The target is a carrier domain-containing protein from Streptomyces. The site considered here is mostly helical surface, together with a stretch of loop, and it mixes hydrophobic side chains with acidic ones. The binder is a nanobody of 122 residues, numbered sequentially rather than by an antibody convention. All structures and effects on binding are computed, and none has been tested by experiment.

Target sequence: MDTPQAAHDRDIAWRIGRQVRSLLAVPDALTDDELAWADLFDHGLTSKEALVLVAWLKDEFGVNVQPRVVWGDPYVAALTELVASGGNGR

Starting nanobody: QVQLQESGGGLVQAGGSLRLSCAAAGRPVSEINVGWFRQAPGKEREFVGTMLPVTAITYYADSVKGRFIISRDNAKNTVYLQMNSLKPEDTAVYYCAAQPLRGLRLRSFDYWGQGTQVTVSS

Folding the sequences together gives this model.
């Protein structure tokens, strides 16, 4: 909100959150902030859904993420960090 | 290699505030995931909060949400933990820790400071 980069990063988080809500069993009462840090294994993330997320991240953001990275860090906030870095740590 | 040094601990009355510093060397704090942990006597070490290096998105344990604020000064290569509305239950040794590479791992930190004591008197 303060900067174009912060607004861009918040948009990334929101888009990933939407995809996660459509893919997994996320309660409607869980806010976007709560979802960002929720352990996605608690909401039905499996290897199948991790593969779906990886494919979607490539299609949506152009980033290549290995499925084991999603498995190791199953959080919308972590995925946002990876996308915002462009996979290069920018 | 990352080296971490906590400072700013001390004795404070309940309801008071204290700011801890985590000075980092070896890597910029904008490139590492720095987290805060604490360990009270007779208890296991517990996660307090973290700030992601790229987005600066913060995450806090439920026990400290709304009272503790993580911030960062890239020029000083330092991460801060502002602790407000302190309670006797917050008494612990506080550690900063770093995870310097390859994504976020909230529970798998590789480098640790030596700790700073925080004592909250009632």
């Amino acid at each position: 909100m303060d900067t174009p980069q912060a607004a861009h990063d918040r948009d990334i988080a929101w888009r990933i959150g939407r995809q996660v809500r459509s893919l997994l069993a996320v309660p409607d009462a869980l806010t976007d902030d709560e979802l960002a840090w929720a352990d996605l294994f608690d909401h039905g993330l499996t290897s199948k859904e991790a593969l779906v997320l990886v494919a979607w991240l490539k299609d949506e953001f152009g980033v290549n993420v290995q499925p084991r990275v999603v498995w190791g860090d199953p959080y919308v906030a972590a995925l946002t960090e990876l996308v915002a870095s462009g996979g290069n740590g920018r | 290699q990352v080296q971490l040094q906590e400072s700013g601990g001390g004795l404070v009355q309940a309801g008071g505030s204290l700011r801890l510093s985590c000075a980092a060397a070896g890597r910029p704090v904008s490139e590492i995931n720095v987290g805060w942990f604490r360990q009270a006597p007779g208890k296991e070490r517990e996660f307090v909060g973290t700030m992601l290096p790229v987005t600066a998105i913060t995450y806090y344990a439920d026990s400290v949400k709304g009272r503790f604020i993580i911030s960062r000064d890239n020029a000083k290569n330092t991460v801060y933990l502002q602790m407000n509305s302190l309670k006797p239950e917050d008494t612990a040794v506080y550690y900063c820790a770093a995870q310097p590479l390859r994504g976020l791992r909230l529970r798998s930190f590789d480098y640790w400071g030596q700790g700073t004591q925080v004592t909250v008197s009632s």

At the outset, the nanobody's CDR2 lies across target Trp37 and the helix bearing Glu81. Binder Leu52 touches both residues, while Val54 and Thr55 hydrogen-bond to Glu81. CDR3 meets the target loop at Asp73 and Tyr75. Each trial mutates the incumbent, the best design so far, and is compared with it.

The first trial, V54I in CDR2, leaves the predicted stability about the same, and valine stays. Val54 packs against target Glu81, Ala84 and Ser85. Isoleucine keeps the Glu81 contact and its backbone hydrogen bond but loses Ala84 and Ser85, so the extra carbon brings no apparent benefit.

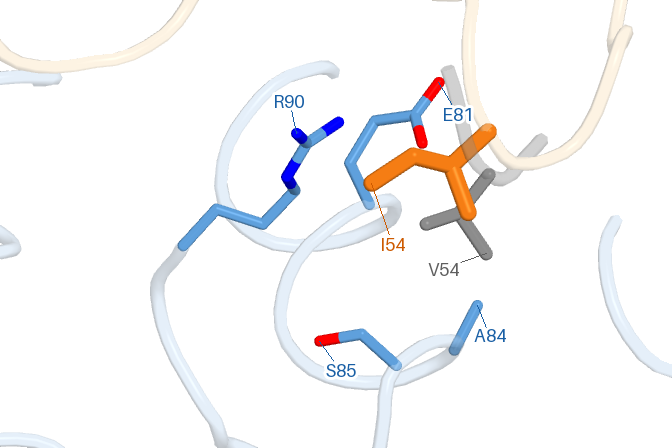
V54I near target Glu81, Ala84 and Ser85, with the old side chain in gray, the new one in orange and target residues in blue. The close-ups each come from a single predicted structure, whose polar contacts are dashed; the text follows the consensus of the predictions, so the two can differ.

Y59K, also in CDR2, is predicted to stabilize the complex and becomes the incumbent. Tyrosine and lysine both pack against target Trp37, so the change in score is not explained by a new partner. Lysine can lay its methylene groups along an indole ring, and its charge may suit an acidic target, but these are inferences.

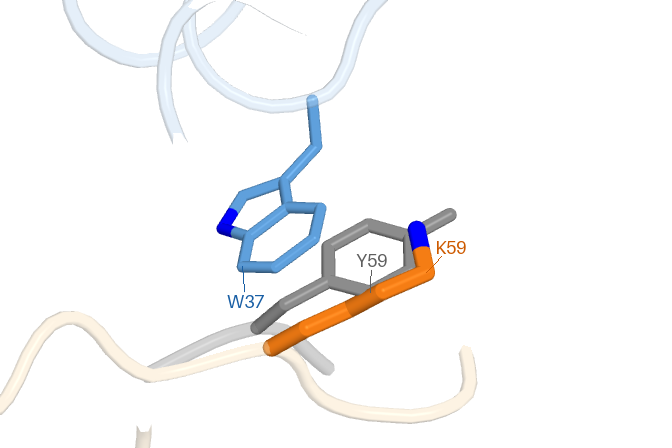
Y59K beside target Trp37.

T55Y scores far below the incumbent, and the variant has no reliable docked arrangement. Binder Thr55 fits among target Asp9, Thr80 and Glu81, hydrogen-bonding to Glu81 through both backbone and side chain. A phenol ring is probably too large for this niche and cannot put its hydroxyl where threonine does.

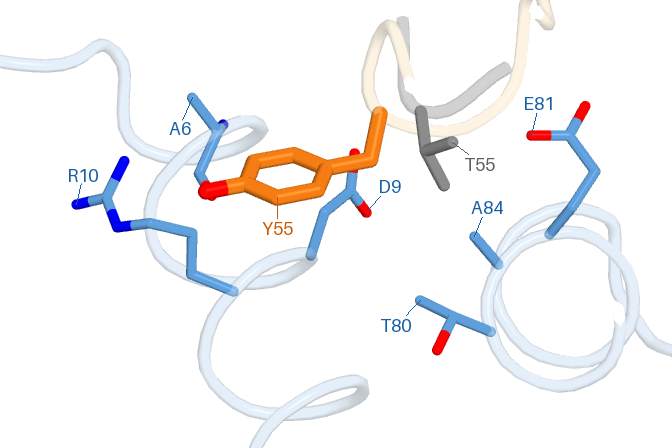
T55Y laid onto the earlier design's pose, near target Asp9, Thr80 and Glu81.

The triple mutation L52N/G103W/L104F is predicted to destabilize the complex severely. No convincing binding mode remains. Binder Leu52 normally packs against target Trp37, Ala77 and Glu81, where a polar amide would be a poor substitute. In CDR3, Gly103 has no steady contact and Leu104 rests on target Asp73 and Ala78. Both become bulkier, and the loss cannot be assigned to any one change.

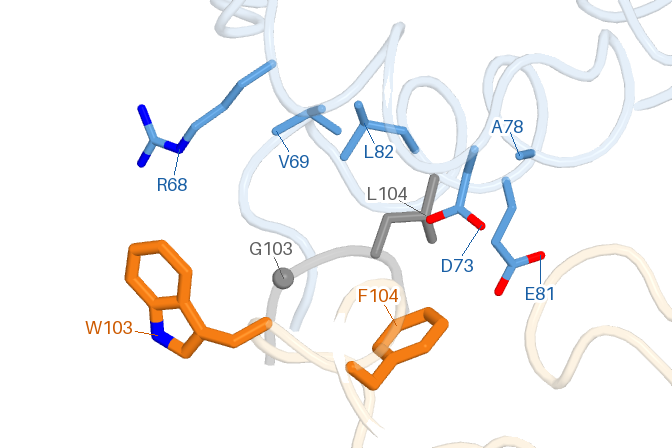
L104F and G103W laid onto the earlier design's pose, with target Arg68, Val69, Asp73 and Ala78.

E31L/L52W/V54M also falls far below the incumbent, leaving the nanobody's placement uncertain. Glu31 in CDR1 has no lasting contact to lose, whereas Leu52 and Val54 both sit against the target's Glu81 helix. Tryptophan may overfill the space beside target Trp37, although the accompanying mutations could contribute.

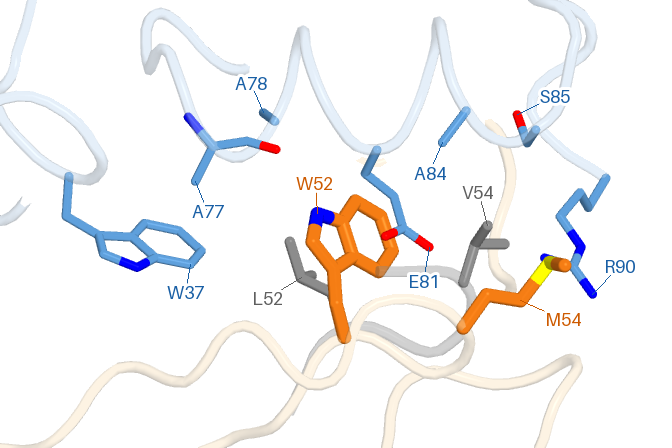
L52W and V54M laid onto the earlier design's pose, near target Trp37, Ala77, Glu81 and Ala84.

With V54N/L104Y, the predicted destabilization is again large. The mutations put polar groups where binder Val54 meets target Ala84 and Ser85 and where Leu104 meets Ala78. Burying such groups without hydrogen-bond partners is costly, but the model settles on no dependable complex in which to check this explanation.

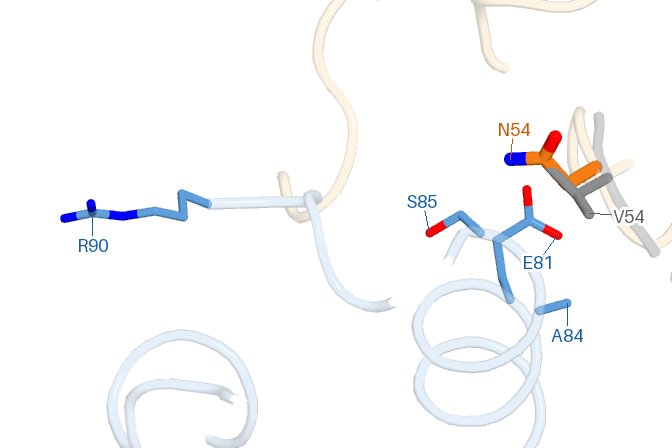
V54N near target Glu81, Ala84 and Ser85.

L52V/T55G/I57F scores far lower than the incumbent, with no trustworthy pose. Within CDR2, it shortens Leu52, removes the hydroxyl of Thr55 and puts a ring in place of Ile57, which packs on target Trp37, Ala77 and Thr80. Together these changes plausibly spoil the loop's fit, though their separate costs are unknown.

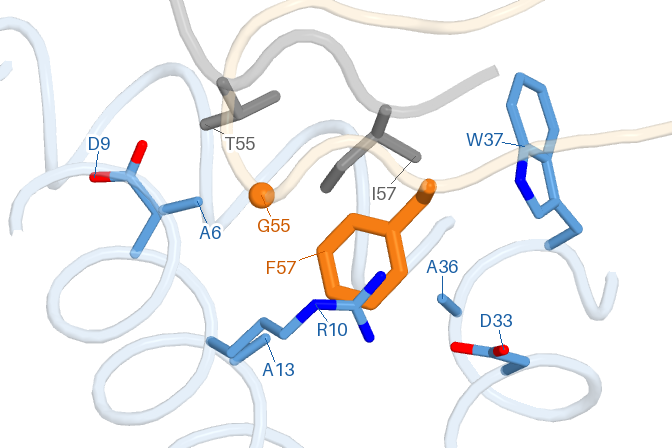
I57F and T55G with target Asp9, Arg10, Ala36 and Trp37.

E31W/T58M is predicted to destabilize the complex and is set aside. Binder Trp31 only grazes target Arg90, and Met58 retains the backbone hydrogen bond that Thr58 makes to Trp37. The larger hydrophobic side chains gain little, but the contacts do not show why the design does worse.

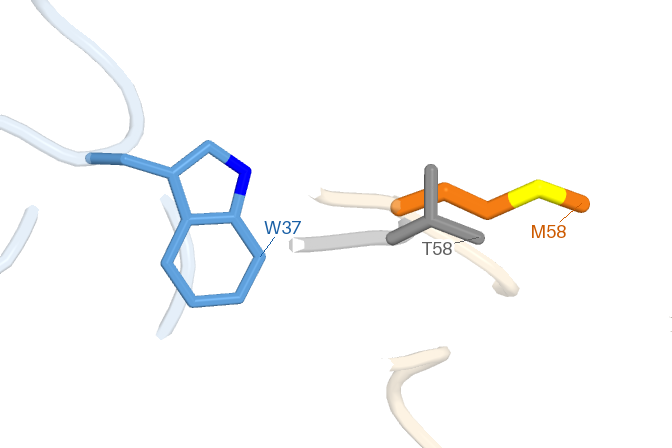
T58M near target Trp37.

L106I/R107M, in CDR3, scores above the incumbent and replaces it. Leu106 packs on target Trp37, Asp73 and Ala78; isoleucine packs on Trp37, Tyr75 and Ala78 and makes a backbone hydrogen bond to Asp73. Met107 gives up arginine's hydrogen bond to Tyr75 and instead lies against both Tyr75 and Trp37. Binder Leu104 also reaches target Leu82. A flexible thioether suits aromatic surfaces, so better nonpolar packing is a reasonable explanation, with credit belonging to the pair.

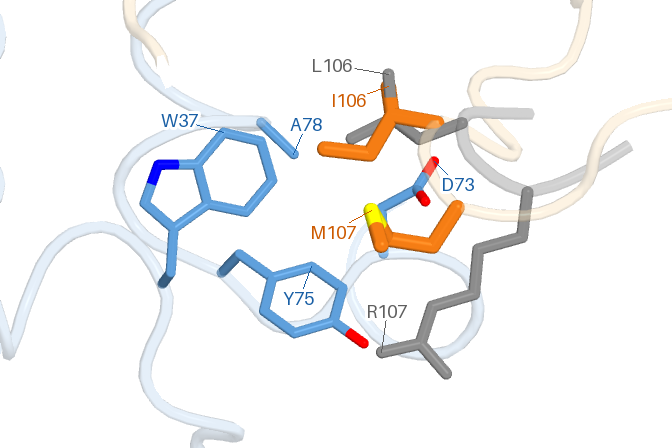
L106I/R107M among target Trp37, Asp73, Tyr75 and Ala78.

N33S/K59Y brings a large predicted destabilization. Neither asparagine nor serine at CDR1 position 33 steadily touches the target, and Tyr59 packs on target Trp37 as lysine does. The losses appear nearby: binder Ile57 leaves target Ala77 and Thr80, and Thr58 loses its backbone hydrogen bond to Trp37.

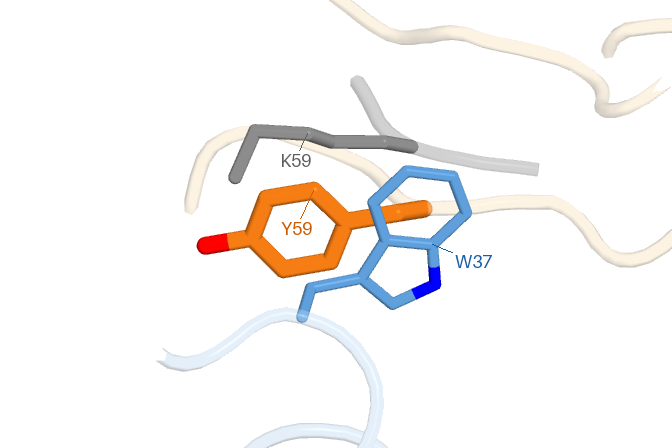
K59Y, from N33S/K59Y, beside target Trp37.

K59Y alone scores below the incumbent, though less drastically. Tyrosine still touches target Trp37, but Ile57 again loses Ala77 and Thr58 its hydrogen bond. This reversal supports the preference for lysine and suggests that it helps the neighboring CDR2 residues seat properly. The steeper fall with N33S hints that Asn33 matters indirectly.

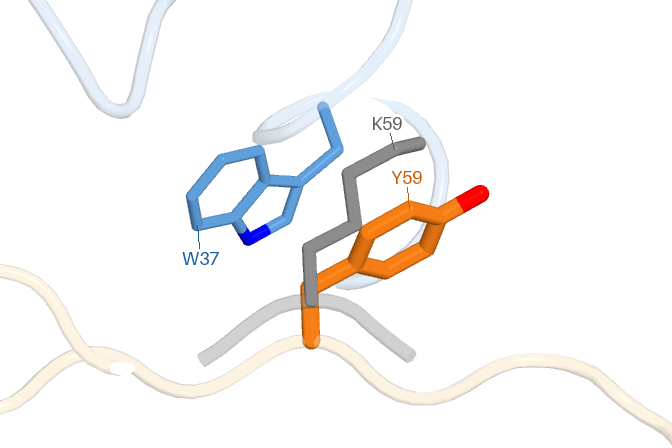
The single mutation K59Y beside target Trp37.

V54F/L104F/R105P is predicted to stabilize the complex, and all three mutations are carried forward. Binder Phe54 keeps valine's backbone hydrogen bond to target Glu81 and its packing on Ala84 and Ser85, though it no longer packs on Glu81. In CDR3, Phe104 exchanges leucine's contacts with target Asp73 and Leu82 for Arg68 and Val69. Pro105 rests on target Gly72, giving up arginine's backbone hydrogen bond to Asp73, while Met107 gains such a bond. Ile106 leaves Trp37 and meets Glu81.

Proline may steady this rearranged loop, and an aromatic ring can pack well against arginine and valine, but no mutation is tested alone. The presence of L104F in an earlier, much weaker-scoring combination shows why a substitution should not be judged by its company.

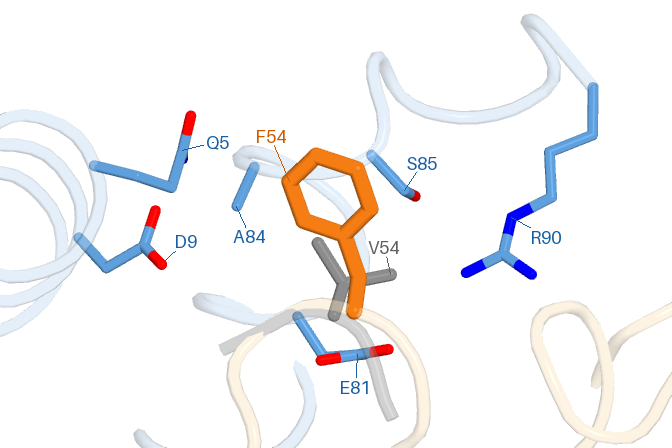
V54F near target Glu81, Ala84 and Ser85.

S30K/E31Y/F54L scores far below the new incumbent. CDR1 positions 30 and 31 make no steady contact before or after mutation. Leu54 keeps the backbone hydrogen bond and packs on target Glu81, Ala84 and Ser85, yet the nanobody shifts and its Pro105 loses target Gly72. The local contacts do not reveal which mutation drives that movement.

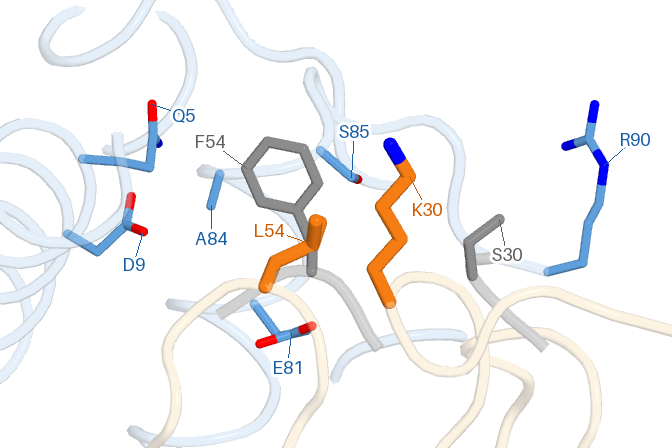
F54L and S30K, with target Glu81, Ala84 and Ser85.

I32L/R102L is predicted to destabilize the complex strongly. Binder Arg102 in CDR3 lies close to target Arg68; leucine removes this pairing of like charges and makes a backbone hydrogen bond to Arg90. Position 32 in CDR1 remains without a steady contact. Binder Phe104 gains Gly72 and Ile106 gains packing on Asp73, but Pro105 loses Gly72 and Met107 loses its hydrogen bond to Asp73. Disturbing CDR3 may cost more than relieving the repulsion returns.

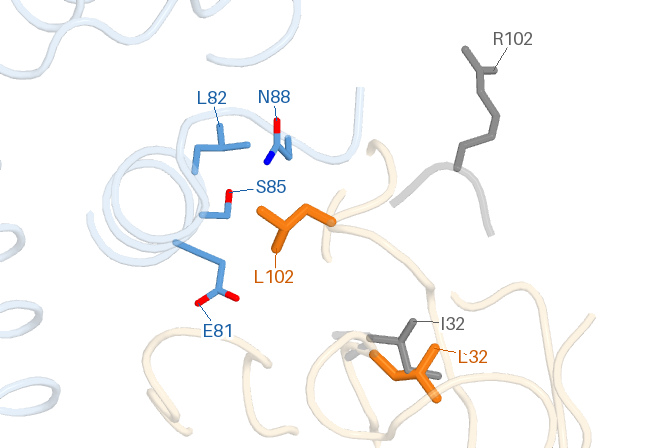
R102L and I32L, with the old binder laid onto the new pose and target Glu81, Leu82, Ser85 and Asn88 drawn.

T58L scores about level with the incumbent, which is retained. The backbone hydrogen bond to target Trp37 survives, as it does with methionine, although binder Phe104 loses its contact with Arg68. Position 58 appears to contribute mainly through its main chain.

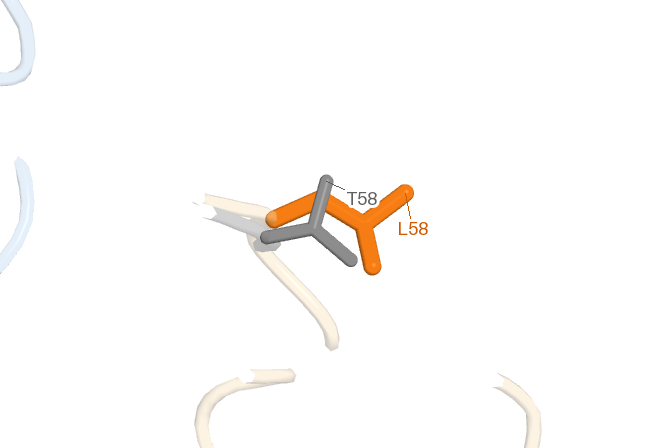
T58L, with no target residue close enough to be drawn.

For F54N/T55N, the prediction is a severely destabilized complex with no well-defined pose. The mutations remove the ring that covers target Ala84 and Ser85 and the threonine that fits among Asp9, Thr80 and Glu81. Asparagine can form hydrogen bonds, but here it probably reproduces neither the nonpolar surface nor threonine's geometry.

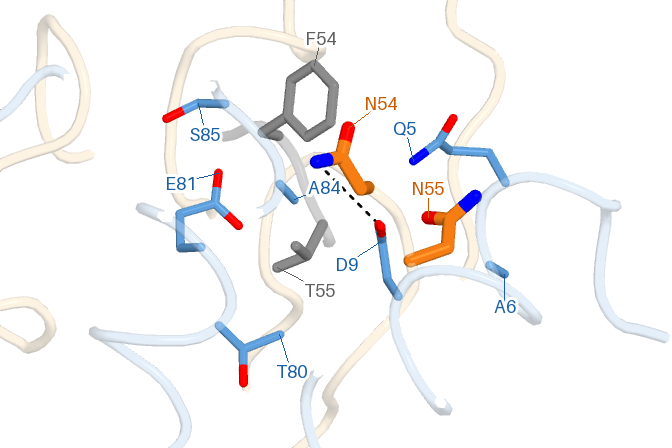
F54N/T55N near target Asp9, Thr80, Glu81 and Ala84.

The best design overall carries V54F/Y59K/L104F/R105P/L106I/M107 in place of the starting residues, the last arising from R107M. It scores far above the starting nanobody, and its interface is modeled with confidence.

Final nanobody: QVQLQESGGGLVQAGGSLRLSCAAAGRPVSEINVGWFRQAPGKEREFVGTMLPFTAITKYADSVKGRFIISRDNAKNTVYLQMNSLKPEDTAVYYCAAQPLRGFPIMSFDYWGQGTQVTVSS

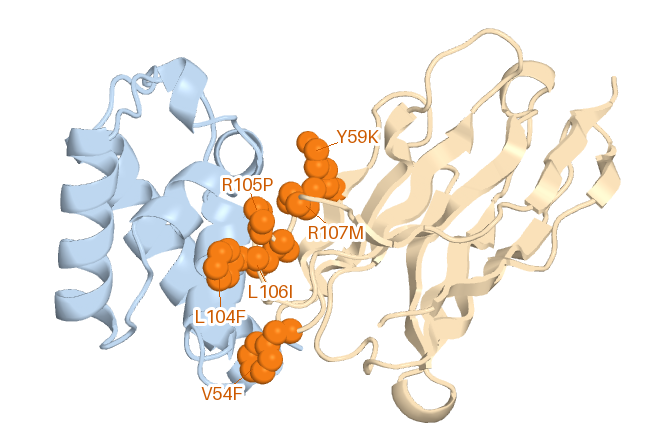
The final complex, with the target in pale blue, the binder in pale orange and side chains that differ from the start as orange spheres.

The predictions favor a binder whose CDR2 fits closely between target Trp37 and the Glu81 helix. That means medium-sized aliphatic residues at Leu52 and Ile57, a small hydroxyl-bearing Thr55 directed at Glu81, and a nonpolar residue at position 54 over Ala84 and Ser85, with phenylalanine in the best combination. Lysine is preferred to tyrosine at position 59, while position 58 supplies a backbone hydrogen bond and tolerates leucine. In CDR3, the favored set is largely hydrophobic: Phe104 against target Arg68 and Val69, Pro105 on Gly72, Ile106 against Glu81 and Leu82, and Met107 on Trp37 and Tyr75, with backbone hydrogen bonds to Asp73.

The models argue against a bulky ring at position 55. On the weaker evidence of combined mutations, they also discourage replacing Leu52, putting asparagine at position 54, or removing Arg102 merely for its charge. Every variant with a CDR1 mutation scores lower, always alongside other changes, so a residue that makes no contact should not be assumed free to vary.